The target was a BadM/Rrf2 family transcriptional regulator from Mycolicibacterium: MTLSYGNGHAERSAALFNNRHLVAVVGAIAQIRNNDEFTTRRIAVATSLPDSLVRPVIQRLFTAGILEEVHRSPGPRGATYFRTAEKTGWAELKALCRTVSKGDV

The starting design was a 73-residue minibinder: SKEEKKRYYKKIAKLAIRFFNRLKKNLIEFISKNPPSDDDEEQRRRYRRKIDFVLDMFRRASKYLRELLKEVQ

Folding the sequences together gives this model.
């Protein structure tokens, strides 16, 4: 008996985006209201994934222009804060990932 | 049902095409607003990485969606 019958969204995420966790990370970002800023840590907590698995996804979304950097906390261990950028494909990505997630039912 | 699965995969394909077309537009706009300089090799590498990232996502998604649609024909 497998524990992961509904874990198909990770396989679909890997196939579409070459990353098992991108769909889940996008889903967690989508739950943040009013386009509030967030850190990697906040998303890691929301997805129950280690920071090390979330950070590459956030970096890819930033490189693609879907996220923008807002500011960075001072100090050598300061966190980087992101938010979704306007008119960047975020709405399209959110809709796609929401539909991918529904296929787990 | 097989018909529900077919509709689901067609919906994913439609949404994926919309998303990738938007990324393509964003990339073209970015390059237009930030034209590469002949003497800035690091900038050209960054642009190449952005281009390769978008094309790779498109290739992978296209392959996956074609395979899914074959299975539910």
């Amino acid at each position: 008996m497998t524990l992961s019958y509904g874990n198909g969204h990770a396989e679909r995420s890997a196939a579409l985006f070459n990353n098992r966790h991108l769909v889940a990370v996008v889903g967690a970002i989508a739950q943040i209201r009013n386009n509030d800023e967030f850190t990697t840590r906040r998303i890691a907590v929301a997805t129950s994934l280690p920071d090390s698995l979330v950070r590459p996804v956030i970096q890819r979304l930033f490189t693609a222009g879907i996220l923008e950097e807002v500011h960075r906390s001072p100090g050598p261990r300061g966190a980087t804060y992101f938010r979704t950028a306007e008119k960047t494909g975020w709405a399209e990505l959110k809709a796609l990932c929401r539909t991918v997630s529904k296929g787990d039912v | 049902s097989k018909e529900e699965k077919k509709r689901y995969y067609k919906k994913i394909a439609k949404l994926a095409i919309r998303f990738f077309n938007r990324l393509k537009k964003n990339l073209i706009e970015f390059i237009s607003k930030n034209p590469p300089s002949d003497d800035d090799e690091e900038q050209r590498r960054r642009y190449r990485r952005k281009i390769d990232f978008v094309l790779d996502m498109f290739r992978r998604a296209s392959k996956y969606l074609r395979e899914l649609l074959k299975e539910v024909q």

The site was largely helical, with the target's L16, F17, I66, L93, L96 and V100 providing hydrophobic surface. Binder helix 1 ran along target E92 to V100, presenting I12, L15 and F19, while its R22 paired with target E92 and its N26 reached the loop at target T88. Helix 2 stretched from target R60, T63 and A64 across to target A15, L16 and N18.

All structures here were computed, and every gain, loss or lack of change is likewise an estimate rather than a measurement. Each variant was made from the best design so far, called the parent.

## Variant 1: L15P

Putting proline into helix 1 with L15P was predicted to be harmful. The leucine had rested against target A95, L96 and T99, whereas proline reached only L96, and binder Y8 lost its hydrogen bonds to the target backbone. Proline offers less surface and cannot donate a helical hydrogen bond, so both lost packing and a disturbed helix may have contributed.

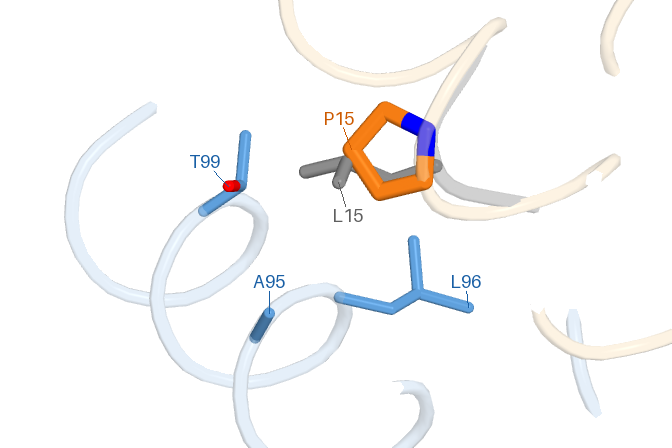
L15P beside target A95, L96 and T99, with the old side chain gray, the new one orange and target residues blue. Throughout, dashed lines are the polar contacts of just the one model drawn; the discussion ignores those that don't recur across predictions.

## Variant 2: Y8F, F19Y, N26D, R60L

Together, Y8F, F19Y, N26D and R60L were predicted to be very harmful. Binder positions 8 and 26 lost their hydrogen bonds, Y19 lacked the phenylalanine's contact with target I66, and L60 only grazed target N18. Losing polar contacts while bringing a hydroxyl into a hydrophobic patch could explain the drop, though no replacement could be blamed individually.

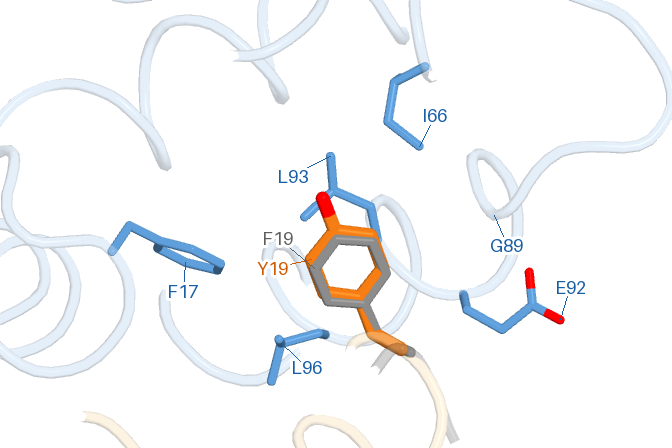
F19Y among target F17, I66, G89, E92, L93 and L96.

## Variant 3: Y8K, A16G, M57K, Y64E

The combination of Y8K, A16G, M57K and Y64E was also predicted to be very harmful, and the binder could not be placed reliably. In the parent, A16 had touched target L96, and Y64 had covered target A15 and L16. New charges facing nonpolar surface and a helix-loosening glycine were plausible causes.

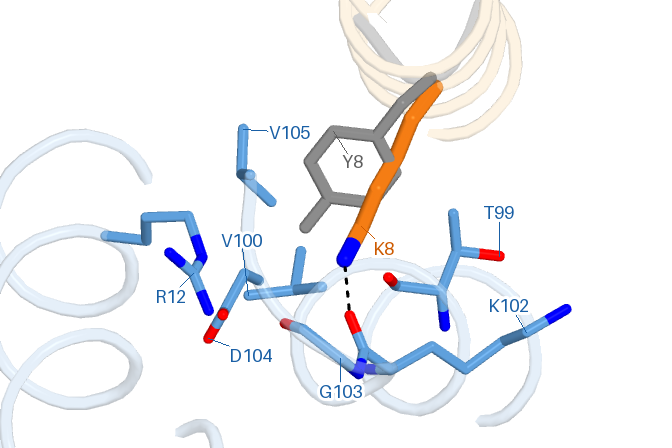
Y8K near target R12, T99, V100 and G103.

## Variant 4: M57F

M57F, in helix 2, was predicted to be helpful. The methionine had only brushed target L16, but the ring reached target F17 and L96, apparently filling hydrophobic space between two target helices. Binder R49 gained contact with target T63 and binder R60 with target L16, although binder A16 and L23 loosened their contacts. This variant became the parent.

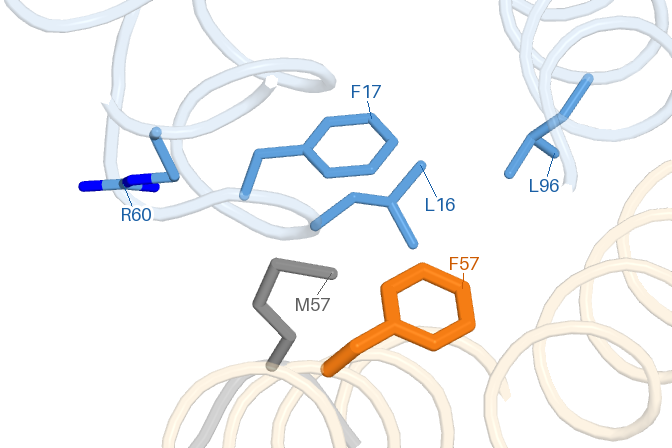
M57F with target L16, F17, R60 and L96.

## Variant 5: Y8T

The replacement Y8T was predicted to be harmless, leaving the design about level with the parent. The tyrosine had lain against target T99 and G103 and hydrogen-bonded to the backbone of T99 and V100, while threonine made only glancing contact. These interactions at the end of the site therefore seemed dispensable. With nothing gained, Y8 stayed.

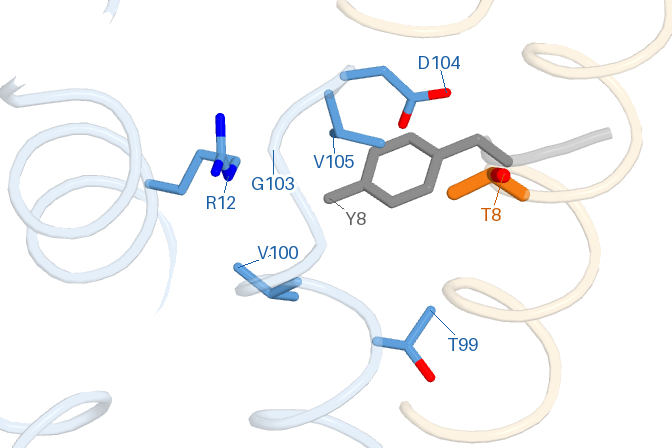
Y8T near target T99, V100, G103, D104 and V105.

## Variant 6: R18K

Exchanging one positive residue for another, R18K was predicted to be neutral. Both side chains merely skimmed target E92, so there was probably little interaction to change. The parent was kept.

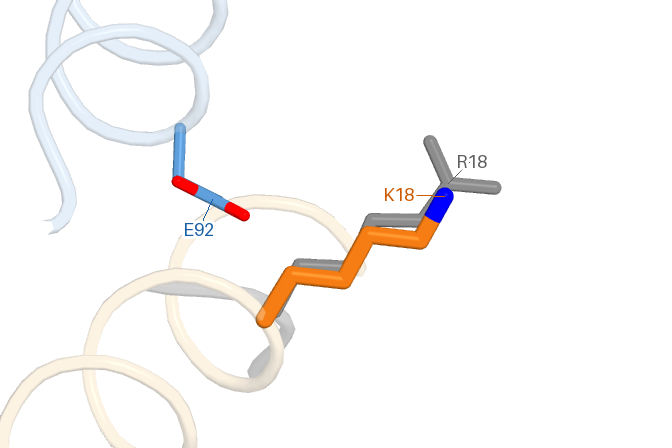
R18K beside target E92.

## Variant 7: I12H, A16S, A61V, E71N

Making I12H, A16S, A61V and E71N at once was predicted to be severely harmful. No dependable model of the complex emerged. Binder I12 had sat against target L96, T99 and V100, with binder A16 close by, so making both more polar may have spoiled the hydrophobic face of helix 1. Binder E71's hydrogen bond to the backbone of target S4 was also at stake.

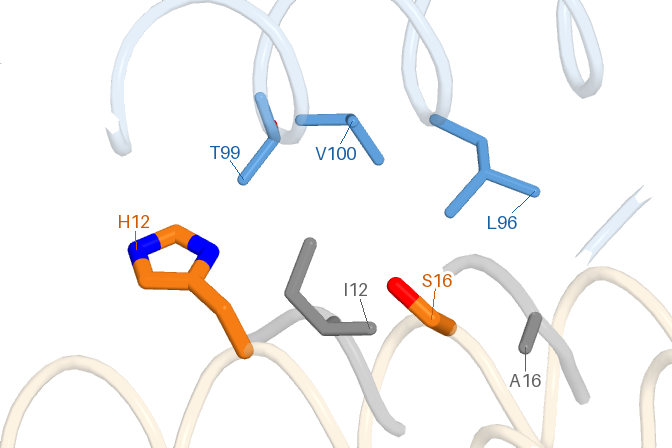
I12H and A16S, laid onto the parent's pose, with target L96, T99 and V100.

## Variant 8: I12R, A16V, R22H, Y64A

The prediction for I12R, A16V, R22H and Y64A was again very harmful, with the binder's placement left uncertain. This set put a charge opposite target L96 and V100, removed the arginine that paired with target E92, and took away the ring covering target R12, A15 and L16. Any of these could have mattered.

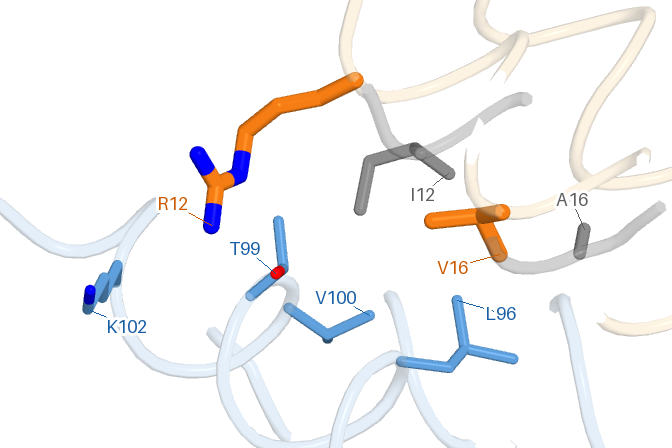
I12R and A16V, laid onto the parent's pose, with target L96, T99, V100 and K102.

## Variant 9: K5Q, A16L, R18N, R49F

As a group, K5Q, A16L, R18N and R49F were predicted to be helpful. Where the alanine had scarcely reached target L96, the new leucine met both L96 and the target's own L16. Binder R49 had contacted only target T63, while F49 spread across target R60, T63 and A64. Binder N26 and R60 gained hydrogen bonds to the target backbone, as binder Y8 and K50 gave some up.

Binder Q5 and N18 had little or no contact, so the added hydrophobic packing was the likeliest explanation, although no replacement was tested alone. All four were carried into the new parent.

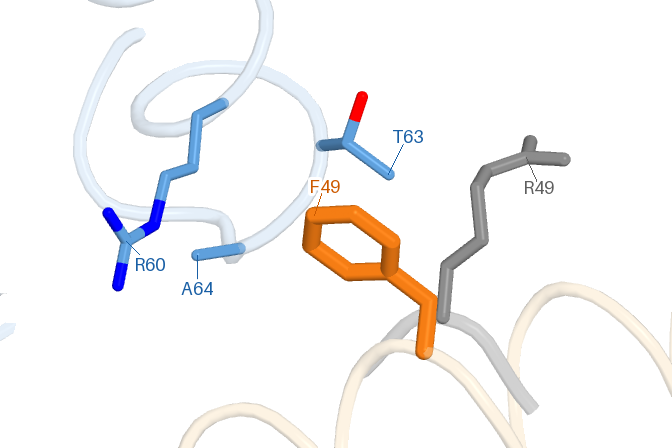
R49F with target R60, T63 and A64.

## Variant 10: D56G, R60Q, L68I, E71Y

Changing helix 2 with D56G, R60Q, L68I and E71Y was predicted to be very harmful. Binder R60 had hydrogen-bonded to target N18 and to the backbone of target A14 and A15. Of these bonds, the shorter glutamine kept only that to A15. Binder I68 and Y71 both met target L3, but this apparently could not offset the thinner network or a glycine that may have destabilized the helix.

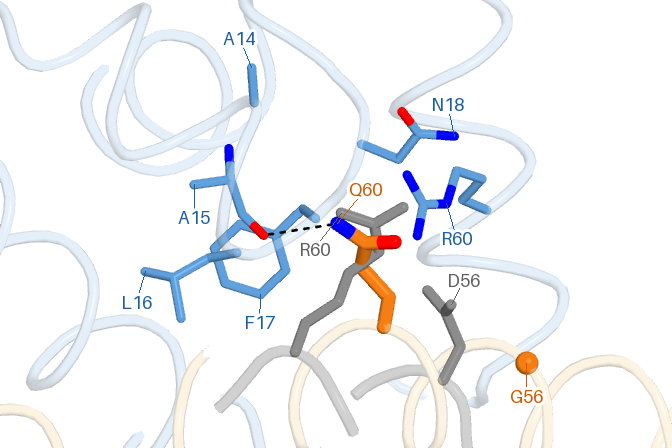
Binder R60Q and D56G with target A14 to N18 and target R60.

## Variant 11: F53L

On its own, F53L was predicted to be harmful. The ring had lain against target R60 and A64, whereas leucine met R60 and T63. One turn away, binder F49 lost its contacts with target R60 and A64, suggesting that the two rings supported each other in a way leucine could not reproduce.

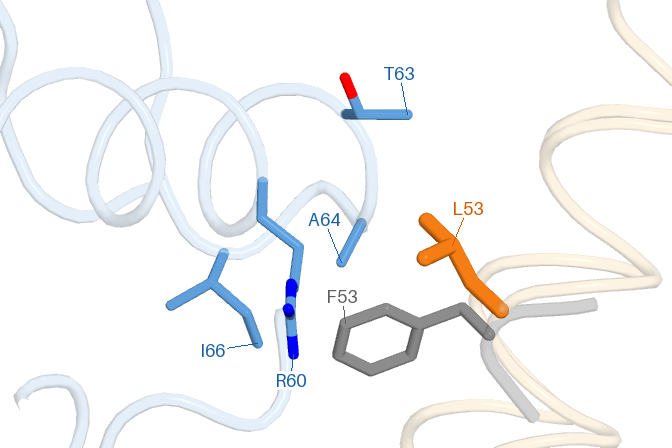
F53L near target R60, T63, A64 and I66.

## Variant 12: Y64W

The aromatic exchange Y64W was predicted to be very harmful. Tryptophan touched the same target residues as tyrosine, R12, A15 and L16, so its own contacts did not explain the result. Nearby, however, binder R60 lost its hydrogen bonds to the backbone of target A14 and A15 and its contact with target F17. The larger ring may have nudged that arginine out of position.

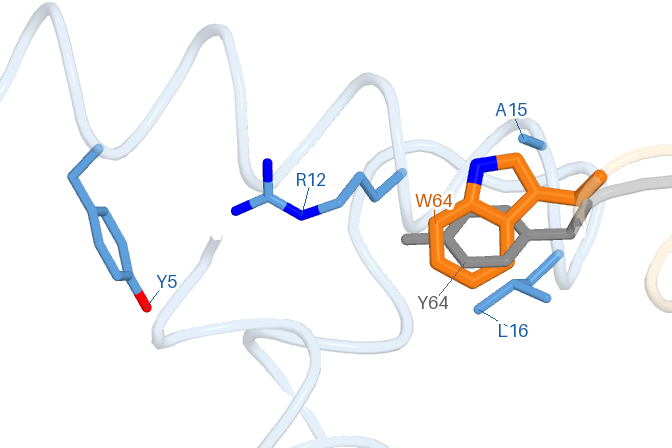
Y64W with target Y5, R12, A15 and L16.

## Variant 13: L15F, F19M, R22F, N26D

In helix 1, L15F, F19M, R22F and N26D were predicted to be severely harmful, and no trustworthy bound arrangement was found. The original residues had formed a continuous strip from target T99, past L96 and E92, to the loop at K87 and T88. Reshaping its hydrophobic middle while removing the salt bridge and the asparagine's donor group probably left too little that matched.

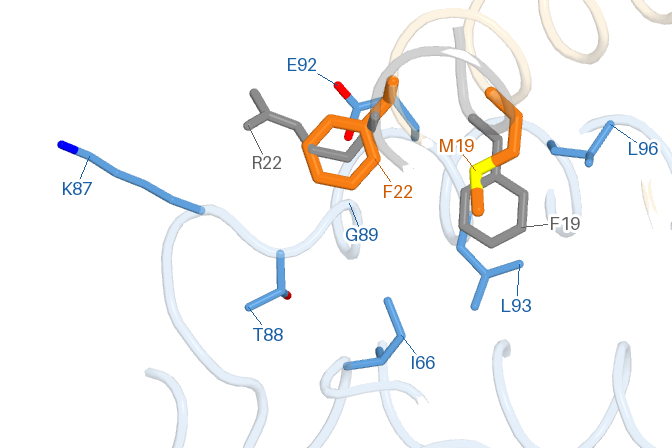
F19M and R22F with target I66, K87 to G89, E92, L93 and L96.

## Variant 14: R22S

A harmful effect was predicted for R22S. Serine still touched target E92 and hydrogen-bonded to it, but the salt bridge and the contacts with target K87 and G89 were gone. Binder N26 also lost its bond to the backbone of target K87. Arginine's charge and reach both appeared useful here.

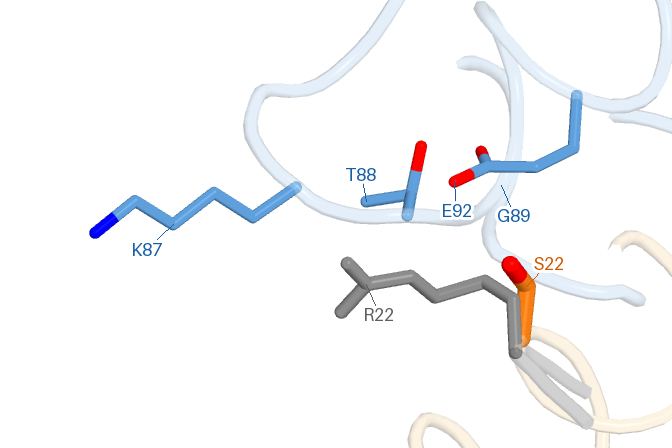
R22S beside target K87, T88, G89 and E92.

## Variant 15: N26F, D56E, L68I, E71D

The variant carrying N26F, D56E, L68I and E71D was predicted to be very harmful. Phenylalanine found contacts with target A64, G65 and T88, but could not replace the asparagine's hydrogen bonds to the backbone of target K87 and T88. Binder position 71 let go of target S4, and binder F57 of target L96. Trading a polar anchor for a bulky ring may have unsettled the interface, although the other replacements could have contributed.

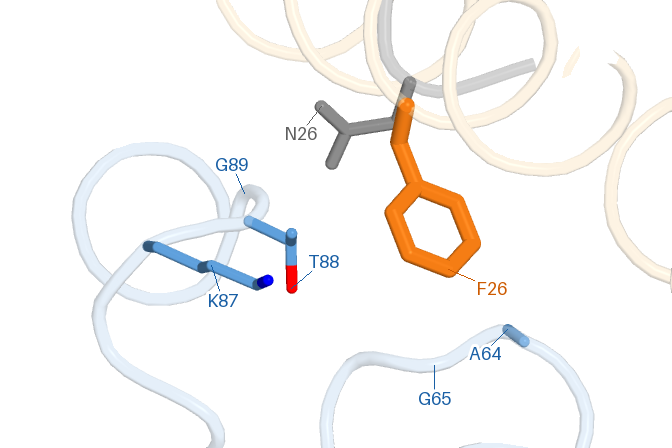
N26F with target A64, G65, K87, T88 and G89.

## Variant 16: L15E, N18Y, F19Y, Y64A

Combining L15E, N18Y, F19Y and Y64A was predicted to be very harmful. The binder shifted on the target, with E15 leaving the leucine's hydrophobic patch for a salt bridge with target K102. Binder Y19 met target A95 and L96 but no longer I66, G89, E92 or L93, and binder A64 retained only target L16. The new charge pair seemed a poor exchange for so much packing.

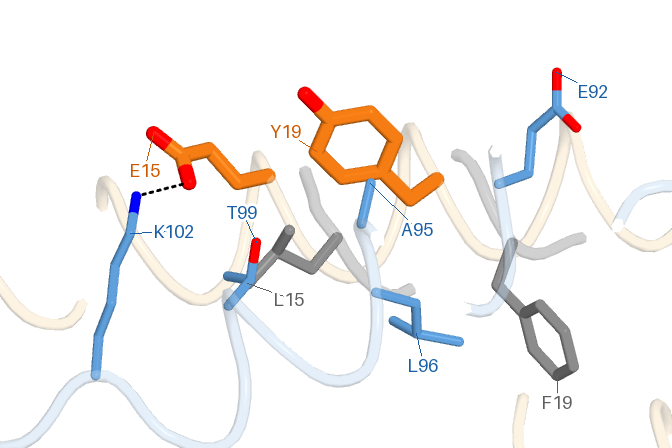
F19Y and L15E, with the parent laid onto the new pose, near target E92, A95, L96, T99 and K102.

## The final design and what the predictions favored

The best design was variant 9, which carried K5Q, A16L, R18N, R49F and M57F and was predicted to be far better than the start, with a confidently modelled interface.

Its sequence was: SKEEQKRYYKKIAKLLINFFNRLKKNLIEFISKNPPSDDDEEQRRRYRFKIDFVLDFFRRASKYLRELLKEVQ

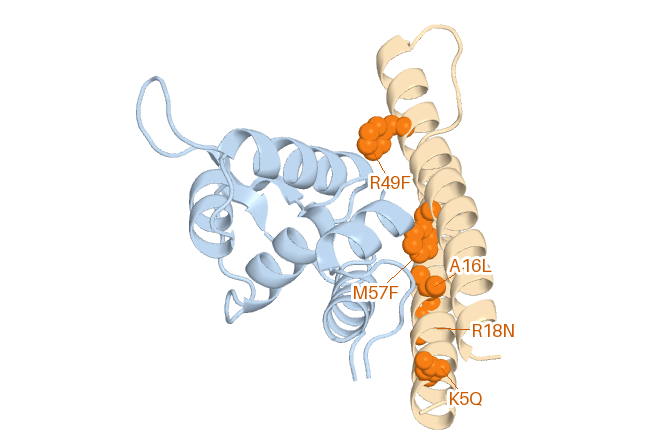
The final complex, with the target pale blue, the binder pale orange and side chains that differ from the start as orange spheres.

The predictions favored a broad hydrophobic face across both binder helices. On helix 1, this meant aliphatic residues at 12, 15 and 16 and phenylalanine at 19, gathered around target L96. On helix 2, it meant phenylalanines at 49 and 53 against target R60 and A64, another at 57 spanning target F17 and L96, and tyrosine at 64 over target A15 and L16. Around that face, they favored polar anchors: binder R22 paired with target E92, and binder N26 and R60 bonded to the target backbone. Single replacements supported the choices at 15, 22, 53, 57 and 64, while the rest were inferred from contacts and combined changes.

Binder positions 8 and 18 tolerated some variation. The predictions argued against proline at 15, a short neutral residue at 22, leucine at 53 and tryptophan at 64. Less directly, they also discouraged glycine within the helices, charged or polar groups on the hydrophobic face, and giving up the hydrogen bonds at 26 and 60.